# Side-chain edits in a minibinder against a RimJ/RimL family N-acetyltransferase

A tryptophan projecting from a helix, with valine and leucine close by, marked the binding site on the target, a RimJ/RimL family protein N-acetyltransferase from Actinomycetes. The starting minibinder, 67 residues long, met this site with two helices and a pair of strands. All structures and binding effects described here were model predictions, and experiments might show something different.

Target sequence: MSAGPPPTALVVPRLLHPPVLLRAFTPADVGAVCEAAADPYVVATTTVPADPDDAALLAFVARQHERSRRGSGWSLAVADEATDRCVGQVGLWPAGDGRATVGYWTVPSARGRGYATAALRAVTGWAVLVPGVDRLELAVEPWNAASLAVGAAAGFRRTALVPGYLEVDGVRRDMVVLERAPG

Starting binder: EEVFRLPDDVARRLSRLFERDPALARQLFKIAAEQGGRPFHVRRDGRLRPSTESRPYRFTPDGIRAE

Co-folded model of the target and the binder:
């Protein structure tokens, strides 16, 4: 049995930022992962599995824990602070040279209620404790007005349109890059 | 009133965050205190490790102060 976390394991926070609570994923969150899997764009742009069975859902949860265990970054459940129901995910992944990438998803039934904006604001604050990260980046396809608005509300500004920046379902996609400092 | 060690750039960023969101800044300060004042240091390759560089700071009702 493991005696404790490896030396590279990151602190996984619980951050209250109404209306959200950011925390580690738990097996109780698999319903939210399953709902997210019903959105083909979430499946195409994240590691949420397509048409998941129970084992795939639990594997998703385990993969989020492994990110912090390995020291590669954070992938946190976004929970409603009043009920502790998971409504999404937000991540922060250091990428070297002062940069970290961020990303999020919200389950379809919880969209348009300010959860993503609150989660993104909280994780950009969390990045303050990560010395050597000076720049947070969010990449959003140009047609995705909702995500562009979330990024803007969380204090990100557009800095570039990058042709073929990321691959989505085998196709290189142009991305608007939005940036801000931790804080 | 607790004093613990932070890198100067973290202390400056927490001070700025305190101006806009003191409740979040307080939570982050408490987490740093629980970790002995040095939760992380990012290497050039993007990997995180505990920091060994820091100076003492205190969280006060009016902000974060160097000791």

Each mutant was compared with the parent sequence, meaning the best design up to that point. Edits always refer to binder residues.

## 1. Leu24Phe + Gln35Asn + Pro39Ile + Val42Ala

In the second helix, Leu24 lay against target His17 and Gln35 against target Val11. Pro39, in a loop, grazed target Leu129, while the strand residue Val42 touched target Pro131 and Gly132. Predicted affinity increased greatly, and this mutant became the parent sequence.

Phe24 extended to target Ala122 and Gly125, Asn35 kept the old contact, and Ile39 met target Pro131. Ala42 reached target Pro94 and preserved a backbone hydrogen bond to Pro131. Small target residues plausibly left room for the aromatic ring, although no edit could be credited individually.

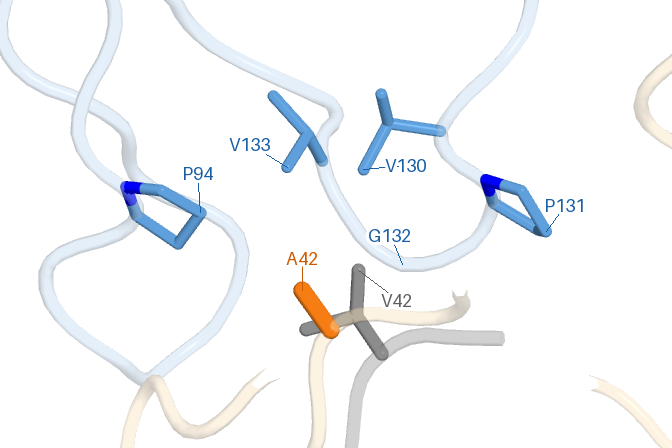
Val42Ala beside target Pro94, Pro131 and Gly132, with the old side chain gray, the new one orange and target residues blue. In every panel, a dashed line is a polar contact in that particular model; the text follows the consensus of the predictions, so the two can differ.

## 2. Ile31Ala

Ile31, in the second helix, rested on target Trp126. Shortening it left predicted affinity about the same, and the parent sequence was retained. Ala31 only brushed the tryptophan, while binder Leu28 gained contact with target Gly125. The isoleucine's bulk apparently contributed little.

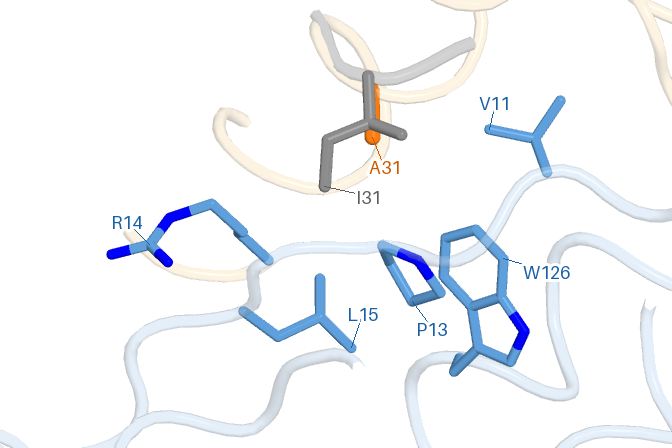
Ile31Ala with target Pro13, Arg14, Leu15 and Trp126.

## 3. Leu28Phe

One helical turn earlier, Leu28 sat against target Trp126 and Leu129. Its replacement was computed to be strongly unfavorable and was discarded. Phe28 additionally reached target Leu15 and Gly125, but binder Ile39 and His41 lost target Pro131, and Ala42 lost target Pro94. The larger ring may have wedged the binder away from these prolines.

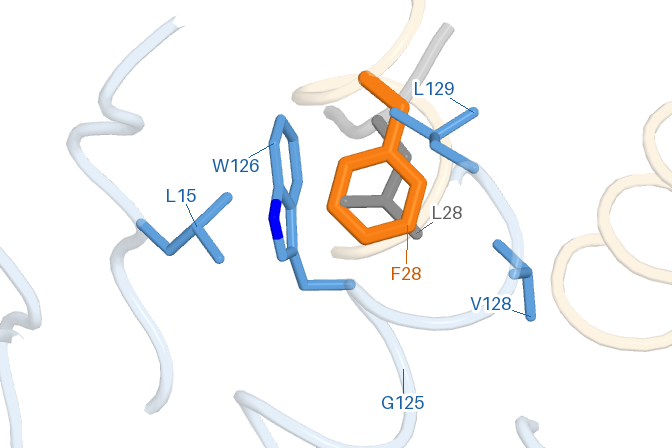
Leu28Phe among target Leu15, Gly125, Trp126 and Leu129.

## 4. Leu17Trp + Asp21Ser + Leu28Val + His41Pro

Leu17, in the first helix, grazed target Gly183, and the loop residue Asp21 grazed target His17. Leu28 lay on target Trp126 and Leu129, and the strand residue His41 on target Pro131. Predicted affinity decreased sharply, so none of these edits was kept.

The binder shifted. Trp17 covered target Gly125, Val128 and Gly183, Ser21 had no lasting partner, and Val28 kept the leucine's neighbors. Pro41 faced target Thr8 and Leu10 instead. Proline lacks an amide hydrogen and could have distorted the strand, though its effect was not isolated.

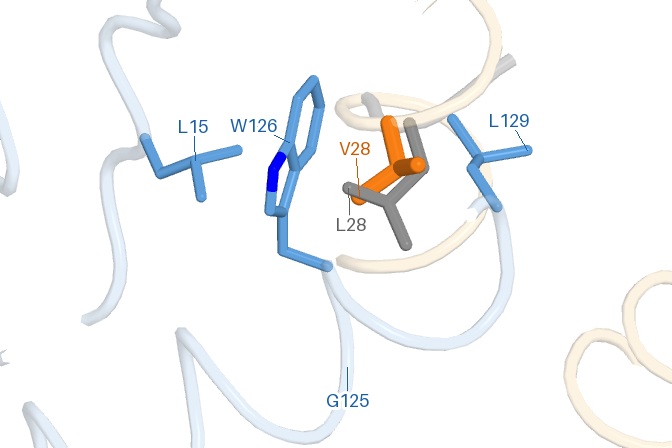
Leu28Val with target Leu15, Gly125, Trp126 and Leu129.

## 5. Leu28Met + Phe40Tyr + Ala42Asp + Leu48Asn

Besides Leu28 on the target helix, this mutant altered three strand residues. Phe40 had touched target Thr8 and Leu10, Ala42 target Pro94, Pro131 and Gly132, and Leu48 target Leu10, Gly71, Trp74 and Pro94. The combination was computed to be highly unfavorable and was dropped.

In a shifted pose, Met28 added target Leu15 and Tyr40 kept the phenylalanine's partners. Asp42 lost the backbone bond to target Pro131, and Asn48 made no stable contact. Putting polar groups on these largely nonpolar surfaces was a likely cause.

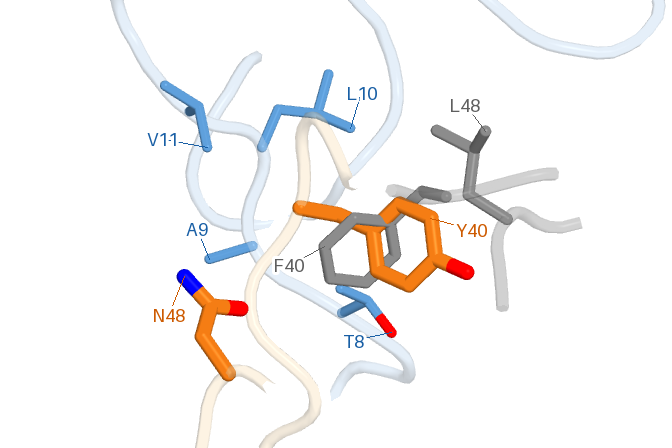
Phe40Tyr + Leu48Asn near target Thr8, Ala9, Leu10 and Val11, with the old binder laid onto the new pose.

## 6. Ala32Leu + Phe40Tyr

Ala32, in the second helix, had no steady partner, whereas Phe40 lay along target Thr8 and Leu10. Predicted affinity increased, and both edits entered the parent sequence.

Leu32 reached target Leu129. Tyr40 contacted target Leu10 and Val11 and hydrogen-bonded to the backbone of Ala9 and Val11, while binder Arg13 formed a salt bridge with target Asp134. Added nonpolar burial and the hydroxyl's pairing with exposed backbone could each have helped.

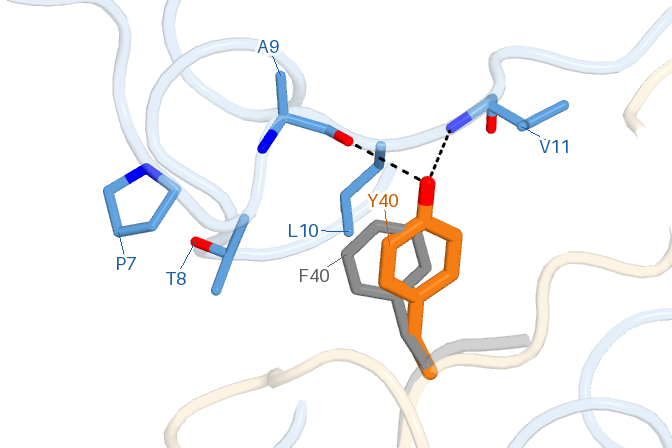
Phe40Tyr alongside target Thr8, Ala9, Leu10 and Val11.

## 7. Asp9Asn + Val10Arg + Leu28Phe + Leu32Ile

In the first helix, Asp9 skimmed target Pro131 and Val10 lay against target Leu129 and Pro131. Leu28 and Leu32 also touched that leucine. Predicted affinity fell steeply, and the mutant was rejected.

No reliable pose emerged, so new contacts could not be assigned. Leu28Phe had already been computed to be unfavorable alone, and a charged arginine on a nonpolar patch may have added to the cost.

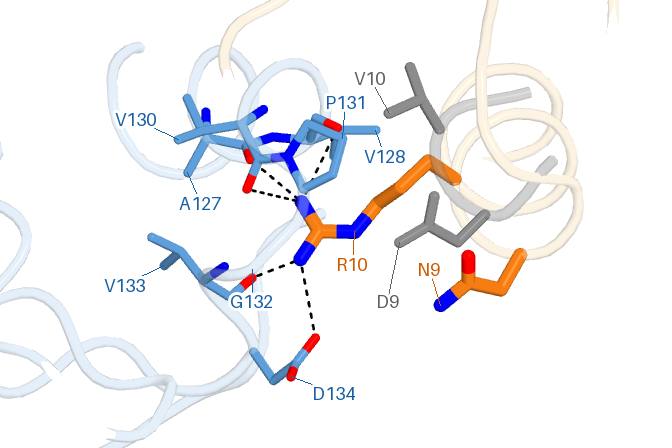
Val10Arg + Asp9Asn near target Val128, Pro131, Gly132 and Asp134.

## 8. Ile31Ala + Ser51Ala

Ile31 still rested on target Trp126, and the loop residue Ser51 had no regular contact. The pair was computed to be roughly neutral and was not adopted. Ala31 made glancing contacts with target Pro13, Arg14, Leu15 and Trp126, and Ala51 stayed clear. Binder Arg13 traded its salt bridge for hydrogen bonds to the target backbone, which may have compensated.

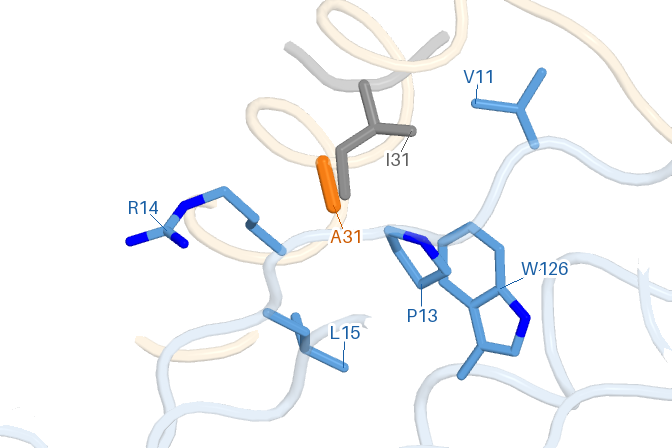
Ile31Ala near target Pro13, Arg14, Leu15 and Trp126.

## 9. Arg49Val

Arg49, on the third strand, leaned against target Thr8. Predicted affinity was essentially unchanged, and the parent sequence stood. Val49 made no persistent contact, suggesting that the arginine's contact had been dispensable.

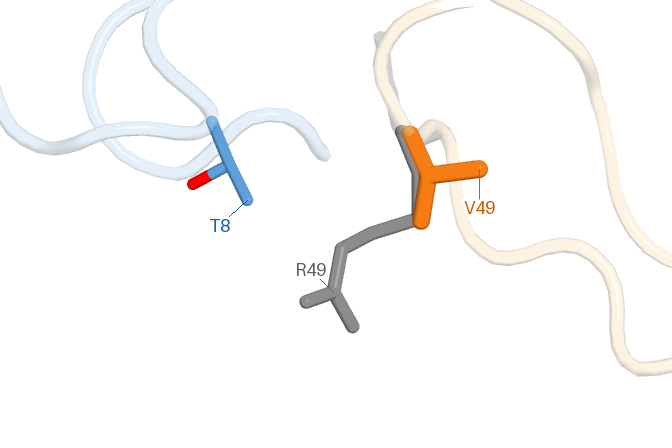
Arg49Val beside target Thr8.

## 10. Asp9Arg + Ile31Ala

Asp9 lightly touched target Pro131, and Ile31 lay on target Trp126. Together the edits had little effect on predicted affinity, and neither was kept. Arg9 formed a salt bridge with target Asp134, while Ala31 only skimmed the tryptophan. Binder Leu28 and Leu32 lost target Leu129, but Arg13 gained hydrogen bonds to the target backbone, so gains and losses may have balanced.

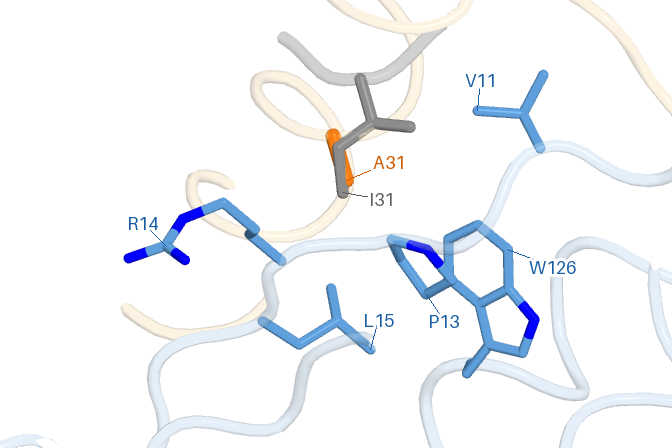
Ile31Ala with target Val11, Pro13, Arg14 and Trp126.

## 11. Asp9Arg

Here the charge of Asp9, at the fringe of target Pro131, was reversed alone. The edit was computed to be about neutral, leaving the parent sequence in place. Arg9 again paired with target Asp134. An exposed salt bridge often barely repays the displacement of water, and binder Arg13 already engaged this aspartate.

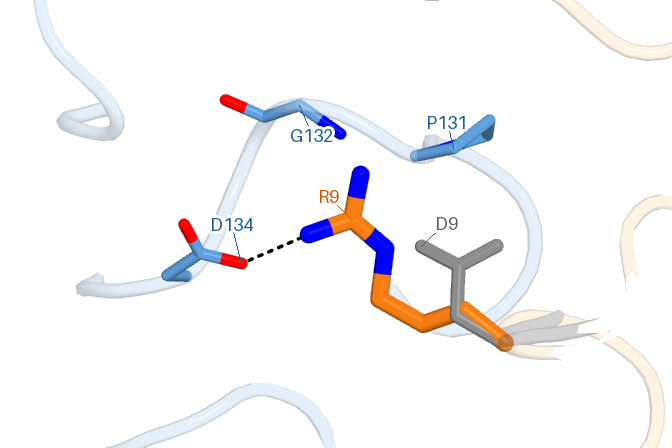
Asp9Arg near target Pro131, Gly132 and Asp134.

## 12. Asn35Ile + Asp45Thr

Asn35, in the second helix, touched target Val11, and the loop residue Asp45 grazed target Gly96. A large decrease in predicted affinity ruled this mutant out. The binder could not be placed with confidence, so contacts offered no explanation. Both new side chains were β-branched and might have strained the local backbone.

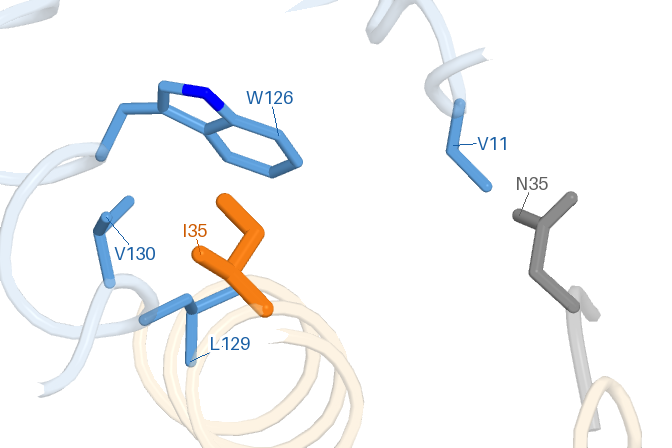
Asn35Ile near target Val11, Trp126, Leu129 and Val130, with the mutant laid onto the earlier design's pose.

## 13. Leu32Asp + Leu48Phe

Leu32 met target Leu129, and Leu48 nestled among target Leu10, Gly71, Trp74 and Pro94. These edits were computed to be very unfavorable and were not carried forward.

Asp32 scarcely reached target Leu129, which binder Leu28 also lost. Phe48 remained in its pocket, adding target Val130 and a backbone bond to Gly71. A carboxylate beside a nonpolar patch was the more obvious liability, but the ring could not be excluded as a cause.

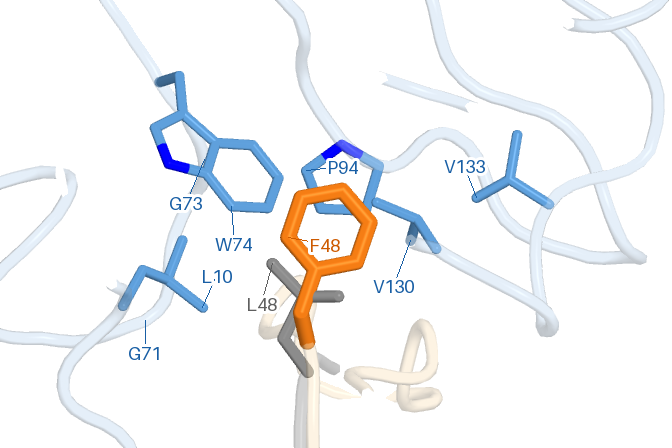
Leu48Phe among target Leu10, Gly71, Trp74, Pro94 and Val130.

## 14. Leu17Lys + Arg44Gln + Asp45Gly + Leu48Tyr

Leu17 skimmed target Gly125, Val128 and Gly183. In the loop between strands, Arg44 shared a backbone hydrogen bond with target Asp97 and Asp45 brushed target Gly96, while Leu48 filled the pocket by target Trp74. Predicted affinity decreased markedly, and the parent sequence was kept.

Lys17 hydrogen-bonded to the backbone of target Gly183, but Gln44 and Gly45 had no steady partners, and Tyr48 merely grazed target Gly71. Emptying the pocket and releasing the loop probably outweighed the new bond.

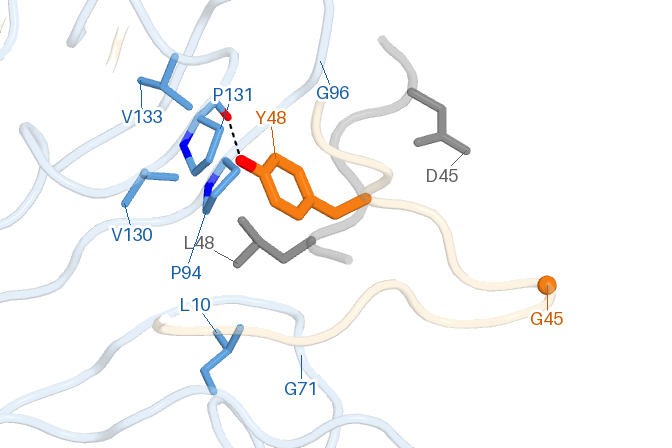
Leu48Tyr + Asp45Gly near target Leu10, Gly71, Pro94 and Gly96.

## 15. Leu17Tyr + Arg49Phe

Leu17 lay loosely over target Gly125, Val128 and Gly183, and Arg49 touched target Thr8. The mutant was computed to be unfavorable and was set aside.

Tyr17 pressed more closely on the same residues, Phe49 had no stable contact, and binder Arg13 lost its salt bridge. Since valine had been tolerated at position 49, crowding at position 17 was plausible but unproven.

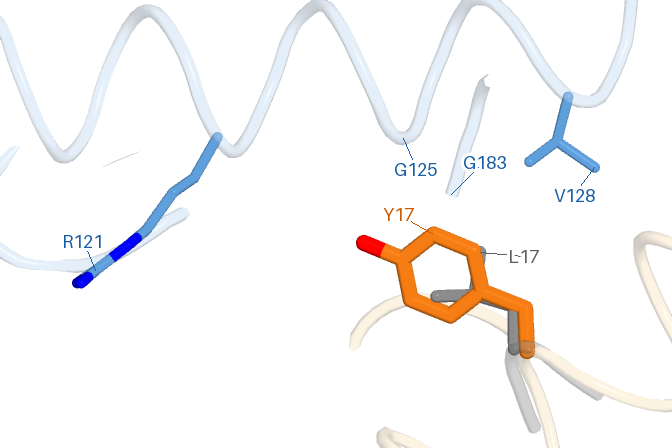
Leu17Tyr with target Arg121, Gly125, Val128 and Gly183.

## 16. Ala25Val

Ala25, in the second helix, made no steady contact with the target. Predicted affinity increased, and the edit was adopted.

Val25 likewise stayed off the target. Binder Leu17 settled against target Gly183, and His41 lost a hydrogen bond to the backbone of target Pro131. These changes did not explain the gain, which might have reflected better packing within the binder.

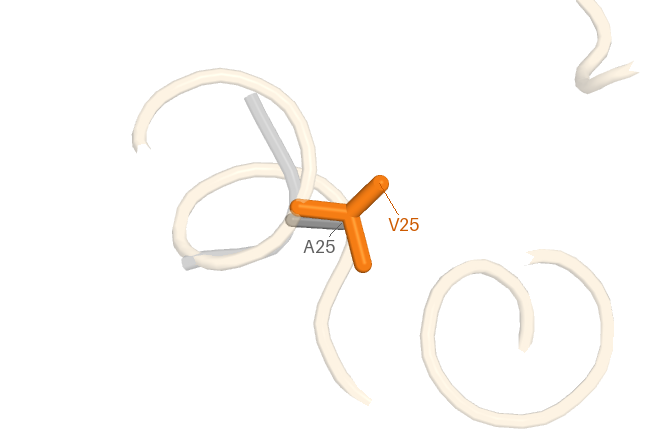
Ala25Val, with no target residue close enough to be drawn.

## The resulting design and the target's preferences

The best design carried Leu24Phe + Ala25Val + Ala32Leu + Gln35Asn + Pro39Ile + Phe40Tyr + Val42Ala. Its predicted affinity was far above that of the starting binder, and its interface was modelled with confidence.

Final binder: EEVFRLPDDVARRLSRLFERDPAFVRQLFKILAENGGRIYHARRDGRLRPSTESRPYRFTPDGIRAE

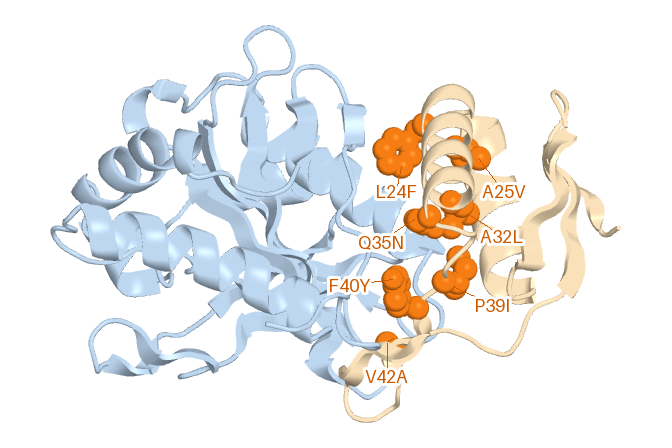
The whole final complex, with the target pale blue, the binder pale orange and side chains that differ from the start as orange spheres.

The predictions favored nonpolar cover for the target helix around Trp126 and Leu129, supplied by binder Val10, Leu14, Leu28, Leu32 and Ile39, with Phe24 over target Ala122 and Gly125. Along the target loops they favored Tyr40 bonding to exposed backbone, a small Ala42 by target Pro131, and Leu48 in the pocket by target Trp74. Binder Arg13 and the backbone of Arg44 provided polar links, and Val25 was preferred without touching the target. Positions 9, 31, 49 and 51 tolerated some change without benefit.

The clearest thing to avoid was phenylalanine at position 28. With less certainty, because the edits came in groups, the predictions also disfavored charges at 10, 32 and 42, bulky residues at 17, proline at 41, Asn35Ile + Asp45Thr, and polar or aromatic replacements for Leu48.